User: What is the target, and where does the binder sit on it?

Reply: The target is bacterial GrpE, the nucleotide exchange factor for the chaperone DnaK. The site is a mostly helical surface, rich in hydrophobic side chains with some charged and polar ones among them.

User: Here is the target sequence: MDDDEKNKDYEEAEMSQEECVKCAEYKDGWKRALADYQNLQKDLARERINMRASAHEEIVSKLITAIDHFEQALSHILEENAFTKGIRLIKQEIESVLASVGAVQYGEVGESYDPHLHESVEERSDQEKKDNEILEVKRSGWKLNGKVLRPAQVVVKSDV

And here is the starting minibinder, two helices joined by a loop: SEEEEFFEEIKEFAEKALEFFEKSDNSDTDEEIKEFVERFKKDLKELLDEVIEYEDDEDRDDR

Here is the predicted structure of the unmutated complex.
Amino acid sequence: MDDDEKNKDYEEAEMSQEECVKCAEYKDGWKRALADYQNLQKDLARERINMRASAHEEIVSKLITAIDHFEQALSHILEENAFTKGIRLIKQEIESVLASVGAVQYGEVGESYDPHLHESVEERSDQEKKDNEILEVKRSGWKLNGKVLRPAQVVVKSDV
Amino acid sequence: SEEEEFFEEIKEFAEKALEFFEKSDNSDTDEEIKEFVERFKKDLKELLDEVIEYEDDEDRDDR
């Protein structure tokens, strides 16, 4: 009578110990799979943020290019009409949108040349100016949130 | 959210600008400006397409 119960107790203890070991292995495997899934979700979220930031910069760059083209197209006009005034208002709205997202125009005559901010496209001598002084701005530079989107194209004073 | 506001501002701007160009009479305008305007209208349409594509991707992921 009691031998079967003792064997049953031993078998239950061994089965319980094996079940605990297998449960721990399944738990560990499940936790590892969950951690891998969560890491993948984090990686995808990071990649999406990077793609969104790249699309943001691309659109900002297109708006800046449009401003350049507006200025070029309008620079030769001496006669304003209702259409060209409307064009100027549209240009002003583009400038407002860029400002609202931290896009800052830079590059002015009299600044010191900085290769991180400016691209020298010509050098001139000018005895009244300091060395490396910007004499003329051919195209303004732009930053977005402190990052240079495009350098200013400038004429720099040369020693020669 | 701030980036959603930026894309919405771009969308509103592009729609208003396209409407202005479609309704406006430019017969008294230099040919160079007319050519620029047509190129800019094309750029605005491309911009709208990019904004819409971005919004669709966001919606699908966020559900």

What kind of evidence is there on this pair?

Reply: All structures and outcomes here are computed predictions, not laboratory measurements.

User: What is your verdict on editing the binder with Phe40Val and Val51Ser?

Reply: Unfavourable; predicted binding goes down. In the starting binder's second helix, Phe40 rests against target Ala66 and Phe70, while Val51 only grazes target Ile59. The edited design has no reliable pose, so its contacts are unknown. Losing the aromatic ring may hurt, but the two edits cannot be separated.

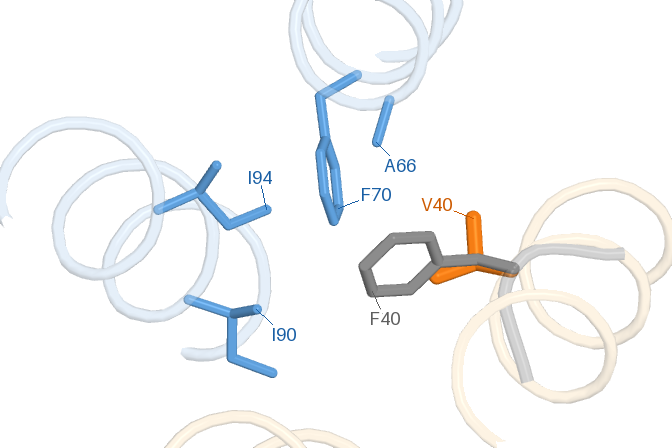
Phe40Val, overlaid on the earlier pose, with the old side chain gray, the new one orange, and target Ala66, Phe70, Ile90 and Ile94 blue. Each close-up shows one of several predicted models, with close polar atoms joined by dashes; the text goes by what most predictions agree on, which may be fewer bonds.

User: Does binding get worse or better with Glu3Asp and Phe21Ser?

Reply: Worse than the start, by prediction. In the binder's first helix, Glu3 forms a salt bridge with target Arg52, and Phe21 lies against target Phe83, Ile87 and Ile90. The new design cannot be placed with confidence. Aspartate's shorter reach and serine's lack of hydrophobic bulk could each contribute.

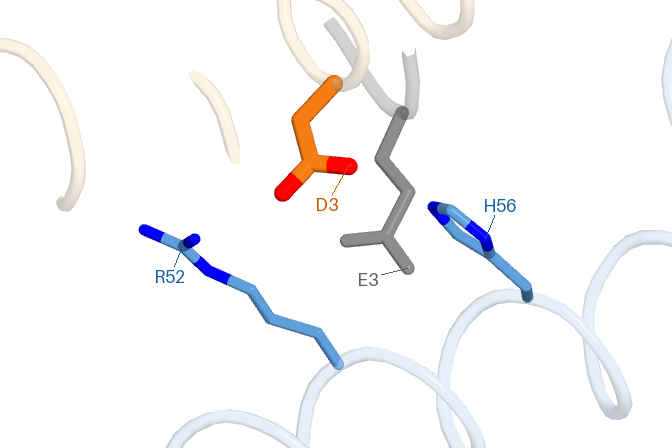
Glu3Asp beside target Arg52 and His56.

User: What happens to affinity when Ala17Ile and Phe40Trp are introduced?

Reply: Predicted affinity falls. Binder Ala17, in the first helix, starts out against target Ile90, and binder Phe40 against target Ala66 and Phe70. Both replacements are larger, so crowding is plausible, though there is no dependable pose to confirm it.

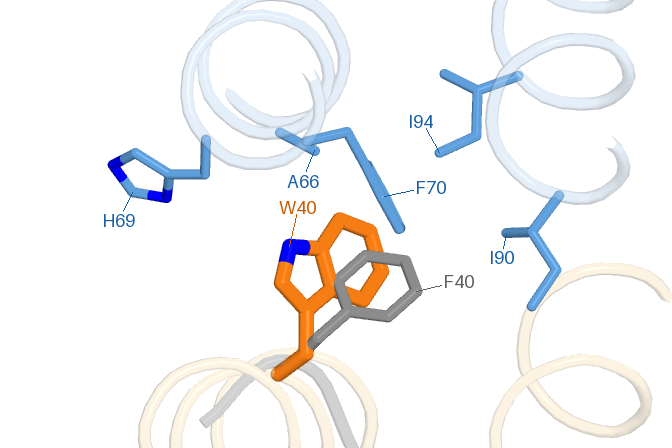
Phe40Trp with target Ala66, His69, Phe70, Ile90 and Ile94.

User: Say whether Phe40Asn with Glu50His raises binding.

Reply: It doesn't; it lowers predicted binding, and the starting design remains the current lead. Asparagine puts a polar group where the binder's ring meets hydrophobic target residues. Binder Glu50, in the second helix, pairs with target Lys62 but sits near the like-charged target Glu58, so histidine probably removes both an attraction and a repulsion. The new pose is too uncertain to read.

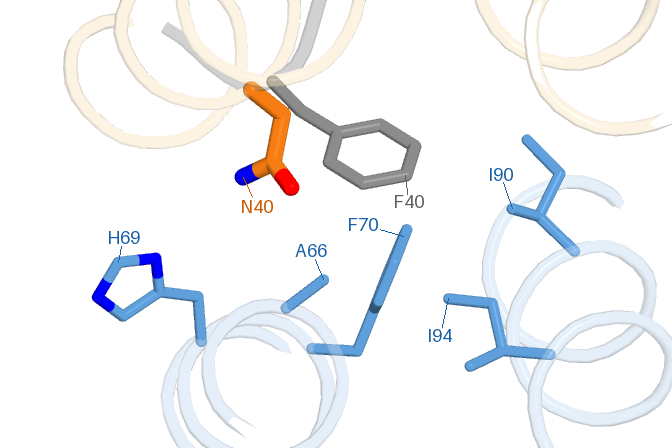
Phe40Asn with target Ala66, His69, Phe70, Ile90 and Ile94.

User: Does the binder bind better with Phe36Val?

Reply: Yes, far better in the prediction, and this design becomes the current lead. In the binder's second helix, Phe36 touches target His69, Phe70 and Ala73; valine keeps His69 and Phe70. Binder Ile33 switches from target Ile77 to Ala73, binder Val37 gains target Ile87, and binder Glu9 gains target Val97. The smaller side chain may let the helices settle more snugly onto the site.

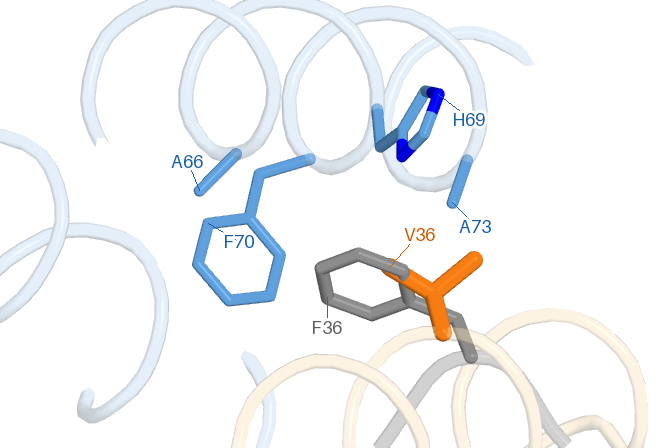
Phe36Val with target Ala66, His69, Phe70 and Ala73.

User: Give me a call on Val36Ile: keep, cut, or indifferent?

Reply: Cut; predicted binding worsens sharply. Isoleucine retains target His69 and Phe70 and reaches Ala73, as phenylalanine does. Both larger residues fare much worse than valine, which suggests that room is tight here. An added contact need not be a gain.

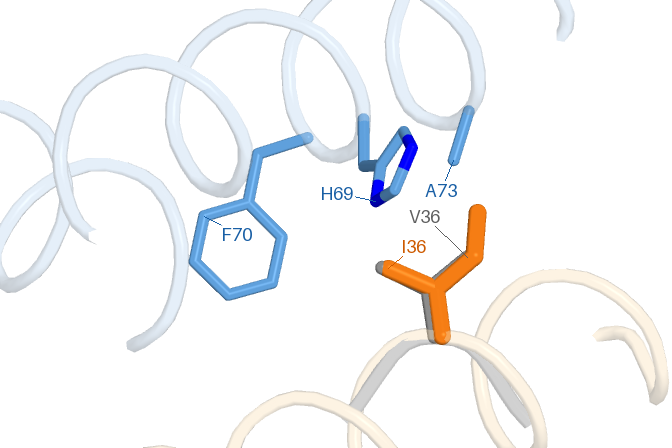
Val36Ile with target His69, Phe70 and Ala73.

User: What verdict would you give Phe21Met?

Reply: Neutral; modelled binding is about flat, so the current lead keeps Phe21. Methionine holds on to target Ile87 and Ile90 but loses Phe83. Elsewhere, binder Phe40 picks up target Leu63, and binder Tyr54 meets target Ala55. A flexible hydrophobic chain seems an adequate substitute for the ring.

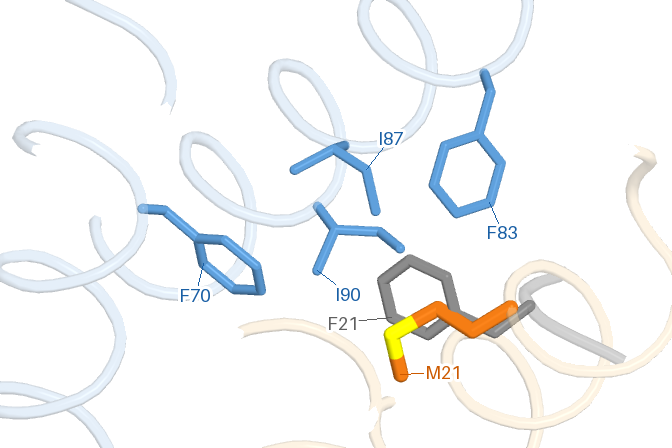
Phe21Met with target Phe70, Phe83, Ile87 and Ile90.

User: Is binding worse or better with Phe7Tyr and Glu9Lys?

Reply: Better, the prediction says, and both first-helix edits join Val36 in the current lead. Binder Phe7 presses on target Ile59, whereas tyrosine only brushes target Ala55, His56 and Ile59. Binder Glu9 touches target Val97 and hydrogen-bonds to Ser100; lysine instead lies against that serine and bonds to its backbone.

Binder Glu3 also gains a hydrogen bond to target His56, and binder Phe13 reaches target Val97. Lysine's long chain and amine suit a backbone carbonyl, but neither edit can be credited alone.

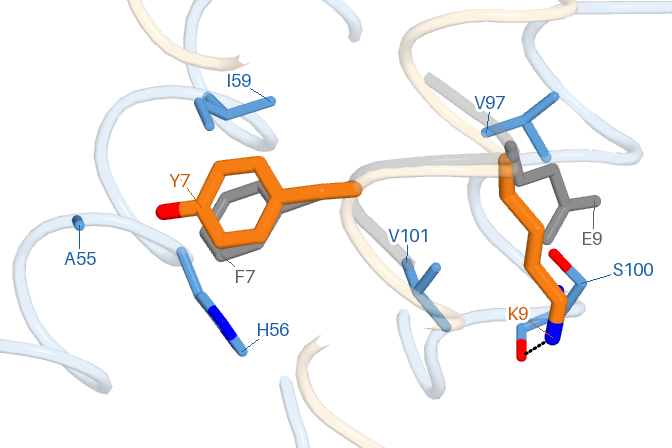
Glu9Lys and Phe7Tyr with target Ala55, His56, Ile59, Val97, Ser100 and Val101.

User: What happens to affinity with Phe13Tyr and Thr29Ser?

Reply: Computed affinity falls steeply. In the binder's first helix, Tyr13 keeps the ring's contacts with target Ile90, Glu93, Ile94 and Val97, adding a hydrogen bond to the Ile90 backbone. In the binder's loop, Thr29 bonds to target Asn81 and leans on Phe83, while serine merely skims that ring.

Binder Asp28 loses its backbone bond to target Asn81, and binder Val37 loses target Ile87, although binder Arg39 gains target His69 and binder Val36 gains target Ala73. Burying a hydroxyl, loosening the loop, or both may be responsible.

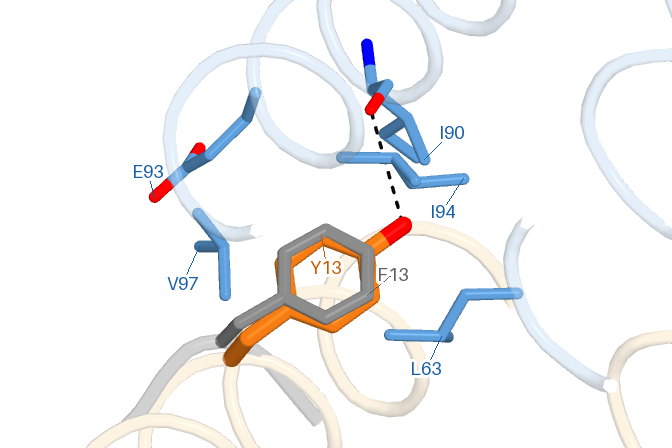
Phe13Tyr with target Leu63, Ile90, Glu93, Ile94 and Val97.

User: Say whether Ala17Ile with Phe21Tyr raises binding.

Reply: It doesn't; binding is predicted to drop. Binder Ile17 keeps target Ile90 and adds Glu93, but binder Tyr21 gives up target Phe83 and Ile87, retaining only Ile90. Binder Phe13, Phe20 and Asp28 lose target Ile90, Phe83 and Asn81, respectively. Gains elsewhere, including a salt bridge from binder Lys16 to target Glu93, apparently fail to offset the disturbed hydrophobic cluster.

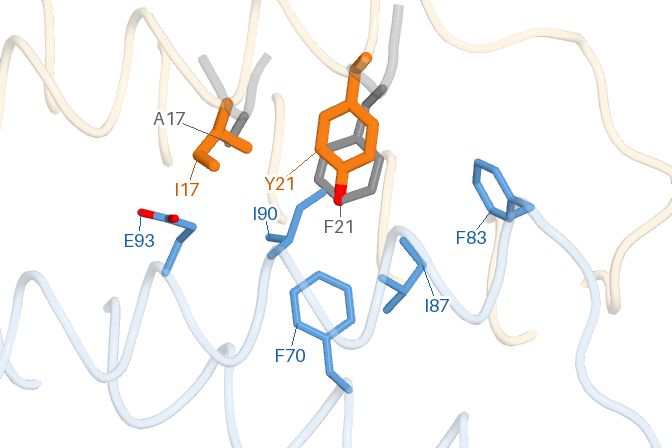
Phe21Tyr and Ala17Ile with target Phe70, Phe83, Ile87, Ile90 and Glu93.

User: Does the binder bind better with Phe6Trp and Leu47Ile?

Reply: No, about the same by prediction, so neither is carried forward. In the binder's first helix, Trp6 keeps target His56, Ile59 and Val101, adding Val60 and a hydrogen bond to the Val101 backbone. In its second helix, Ile47 extends from target Ile59 to Lys62 and Leu63. The contacts don't explain why this broader coverage brings no benefit.

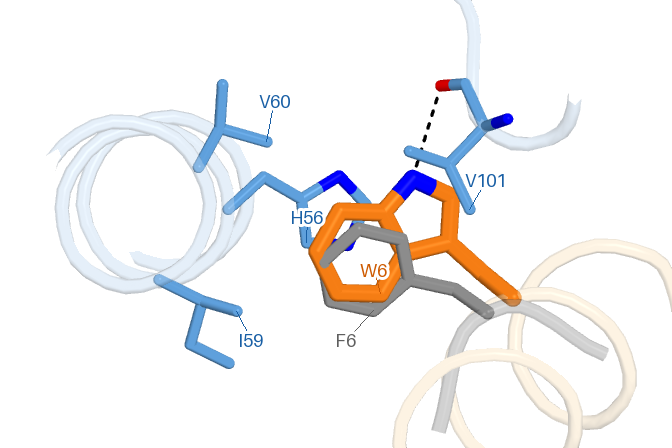
Phe6Trp with target His56, Ile59, Val60 and Val101.

User: Your call on Asp61Pro: keep, cut, or indifferent?

Reply: Indifferent; expected binding is flat, and the current lead stands. Neither residue makes a lasting contact with the target. Proline usually disrupts a helix, but so near the binder's C-terminus it probably has little to disturb.

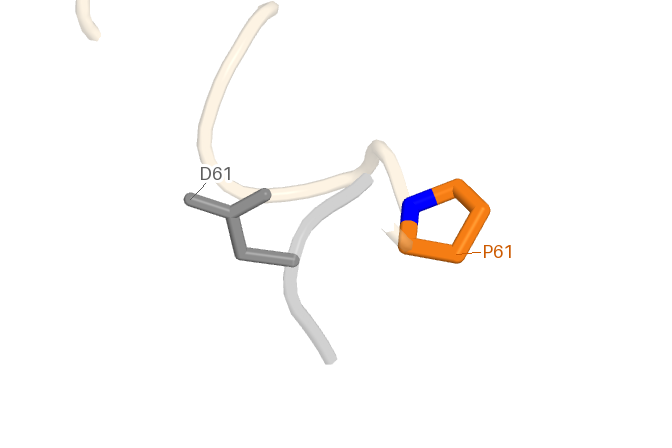
Asp61Pro, with the old binder overlaid on the new pose and no target residue near enough to draw.

User: What is the verdict on Lys9Phe?

Reply: Unfavourable; modelled binding goes down. Phenylalanine still touches target Ser100 but cannot make lysine's hydrogen bond to the backbone, and binder Phe13 loses target Val97. Glutamate and lysine both bond to that serine, so this position seems to prefer a polar side chain.

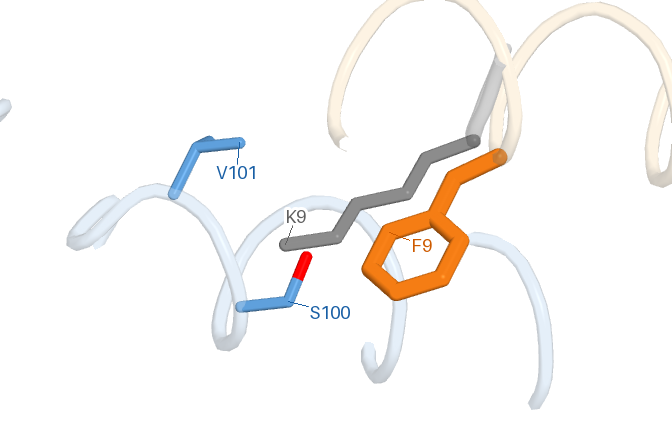
Lys9Phe beside target Ser100 and Val101.

User: Does binding get worse or better with Glu46Gly?

Reply: Most likely neither; the prediction hardly moves, and the current lead is unchanged. Glu46, in the binder's second helix, forms a salt bridge with target Lys62, while glycine has no stable contact. The bridge may be dispensable because binder Glu50 pairs with the same lysine.

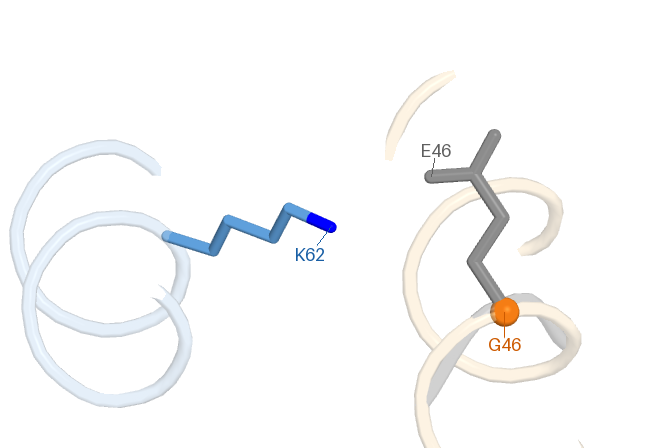
Glu46Gly beside target Lys62.

User: What happens to affinity when Asp25Trp is introduced?

Reply: Predicted affinity falls. Asp25, in the binder's loop, scarcely reaches target Phe83, and tryptophan sits against it. However, binder Ser24 loses that same ring, binder Phe21 loses target Ile87, and binder Asp28 loses its backbone bond to target Asn81. The bulky indole appears to make its contact at its neighbours' expense.

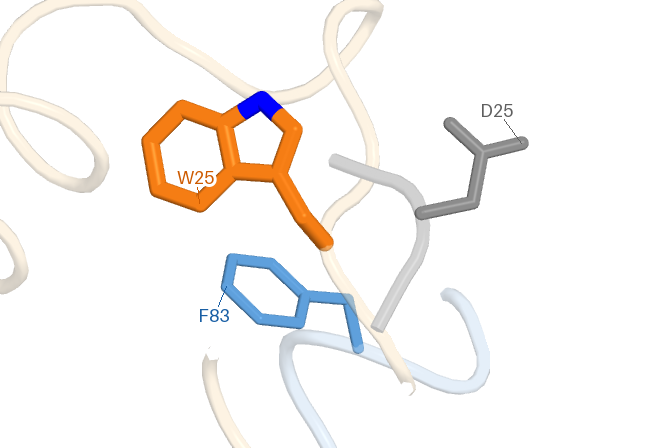
Asp25Trp beside target Phe83.

User: Say whether Ile10Val raises binding.

Reply: It doesn't; it lowers computed binding. Ile10, in the binder's first helix, rests on target Ile59, whereas valine only grazes target Ile59 and Val97. The hydrogen bonds from binder Glu3 to target His56 and binder Lys9 to target Ser100 disappear, as does binder Phe21's contact with target Ile87. Isoleucine's extra carbon may help seat the whole helix.

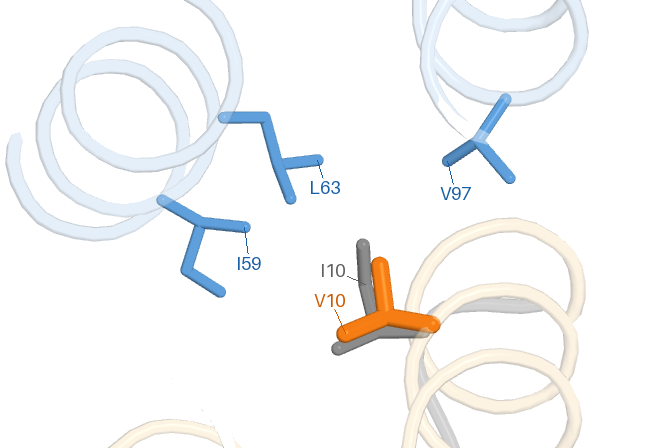
Ile10Val with target Ile59, Leu63 and Val97.

User: Which design is best overall?

Reply: The one carrying Phe7Tyr, Glu9Lys and Phe36Val. It is predicted to bind far better than the start, and its interface is modelled with confidence.

Its sequence is: SEEEEFYEKIKEFAEKALEFFEKSDNSDTDEEIKEVVERFKKDLKELLDEVIEYEDDEDRDDR

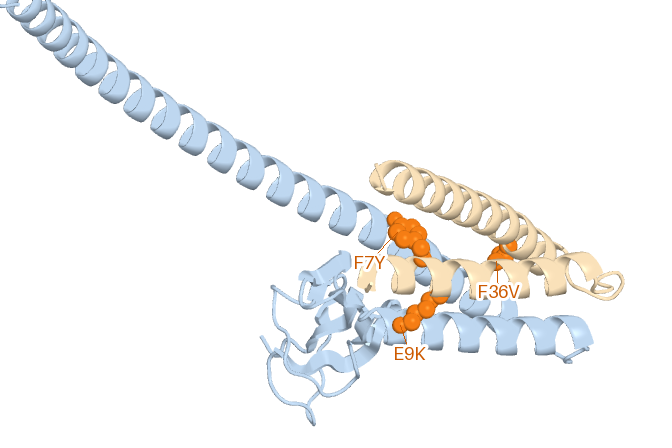
The whole final complex, with the target pale blue, the binder pale orange, and side chains that differ from the start as orange spheres.

User: What does this target want from a binder?

Reply: The predictions favor a closely fitted hydrophobic face. On the binder's first helix, Phe6 and Ile10 cover target Ile59, while Phe13, Ala17, Phe20 and Phe21 gather around target Ile90. Binder position 10 prefers isoleucine to valine, and position 21 accepts phenylalanine or methionine. On the second helix, the clearest preference is for a small valine at 36, facing target His69 and Phe70. Binder Phe40 looks worth keeping, though each replacement comes with another edit.

At the edges, the predictions favor hydrogen bonds: binder Lys9 to target Ser100, binder Glu3 to target His56, and binder Asp28 and Thr29 to target Asn81. Binder positions 46 and 61 seem tolerant.

They argue against larger residues at binder position 36, tryptophan at 25 and phenylalanine at 9. Less certainly, since the evidence comes from paired edits, they also disfavor hydroxyl-bearing side chains at 13 and 21 and extra bulk at 17. On this surface, added contacts are a poor guide to predicted binding, especially when they displace existing ones.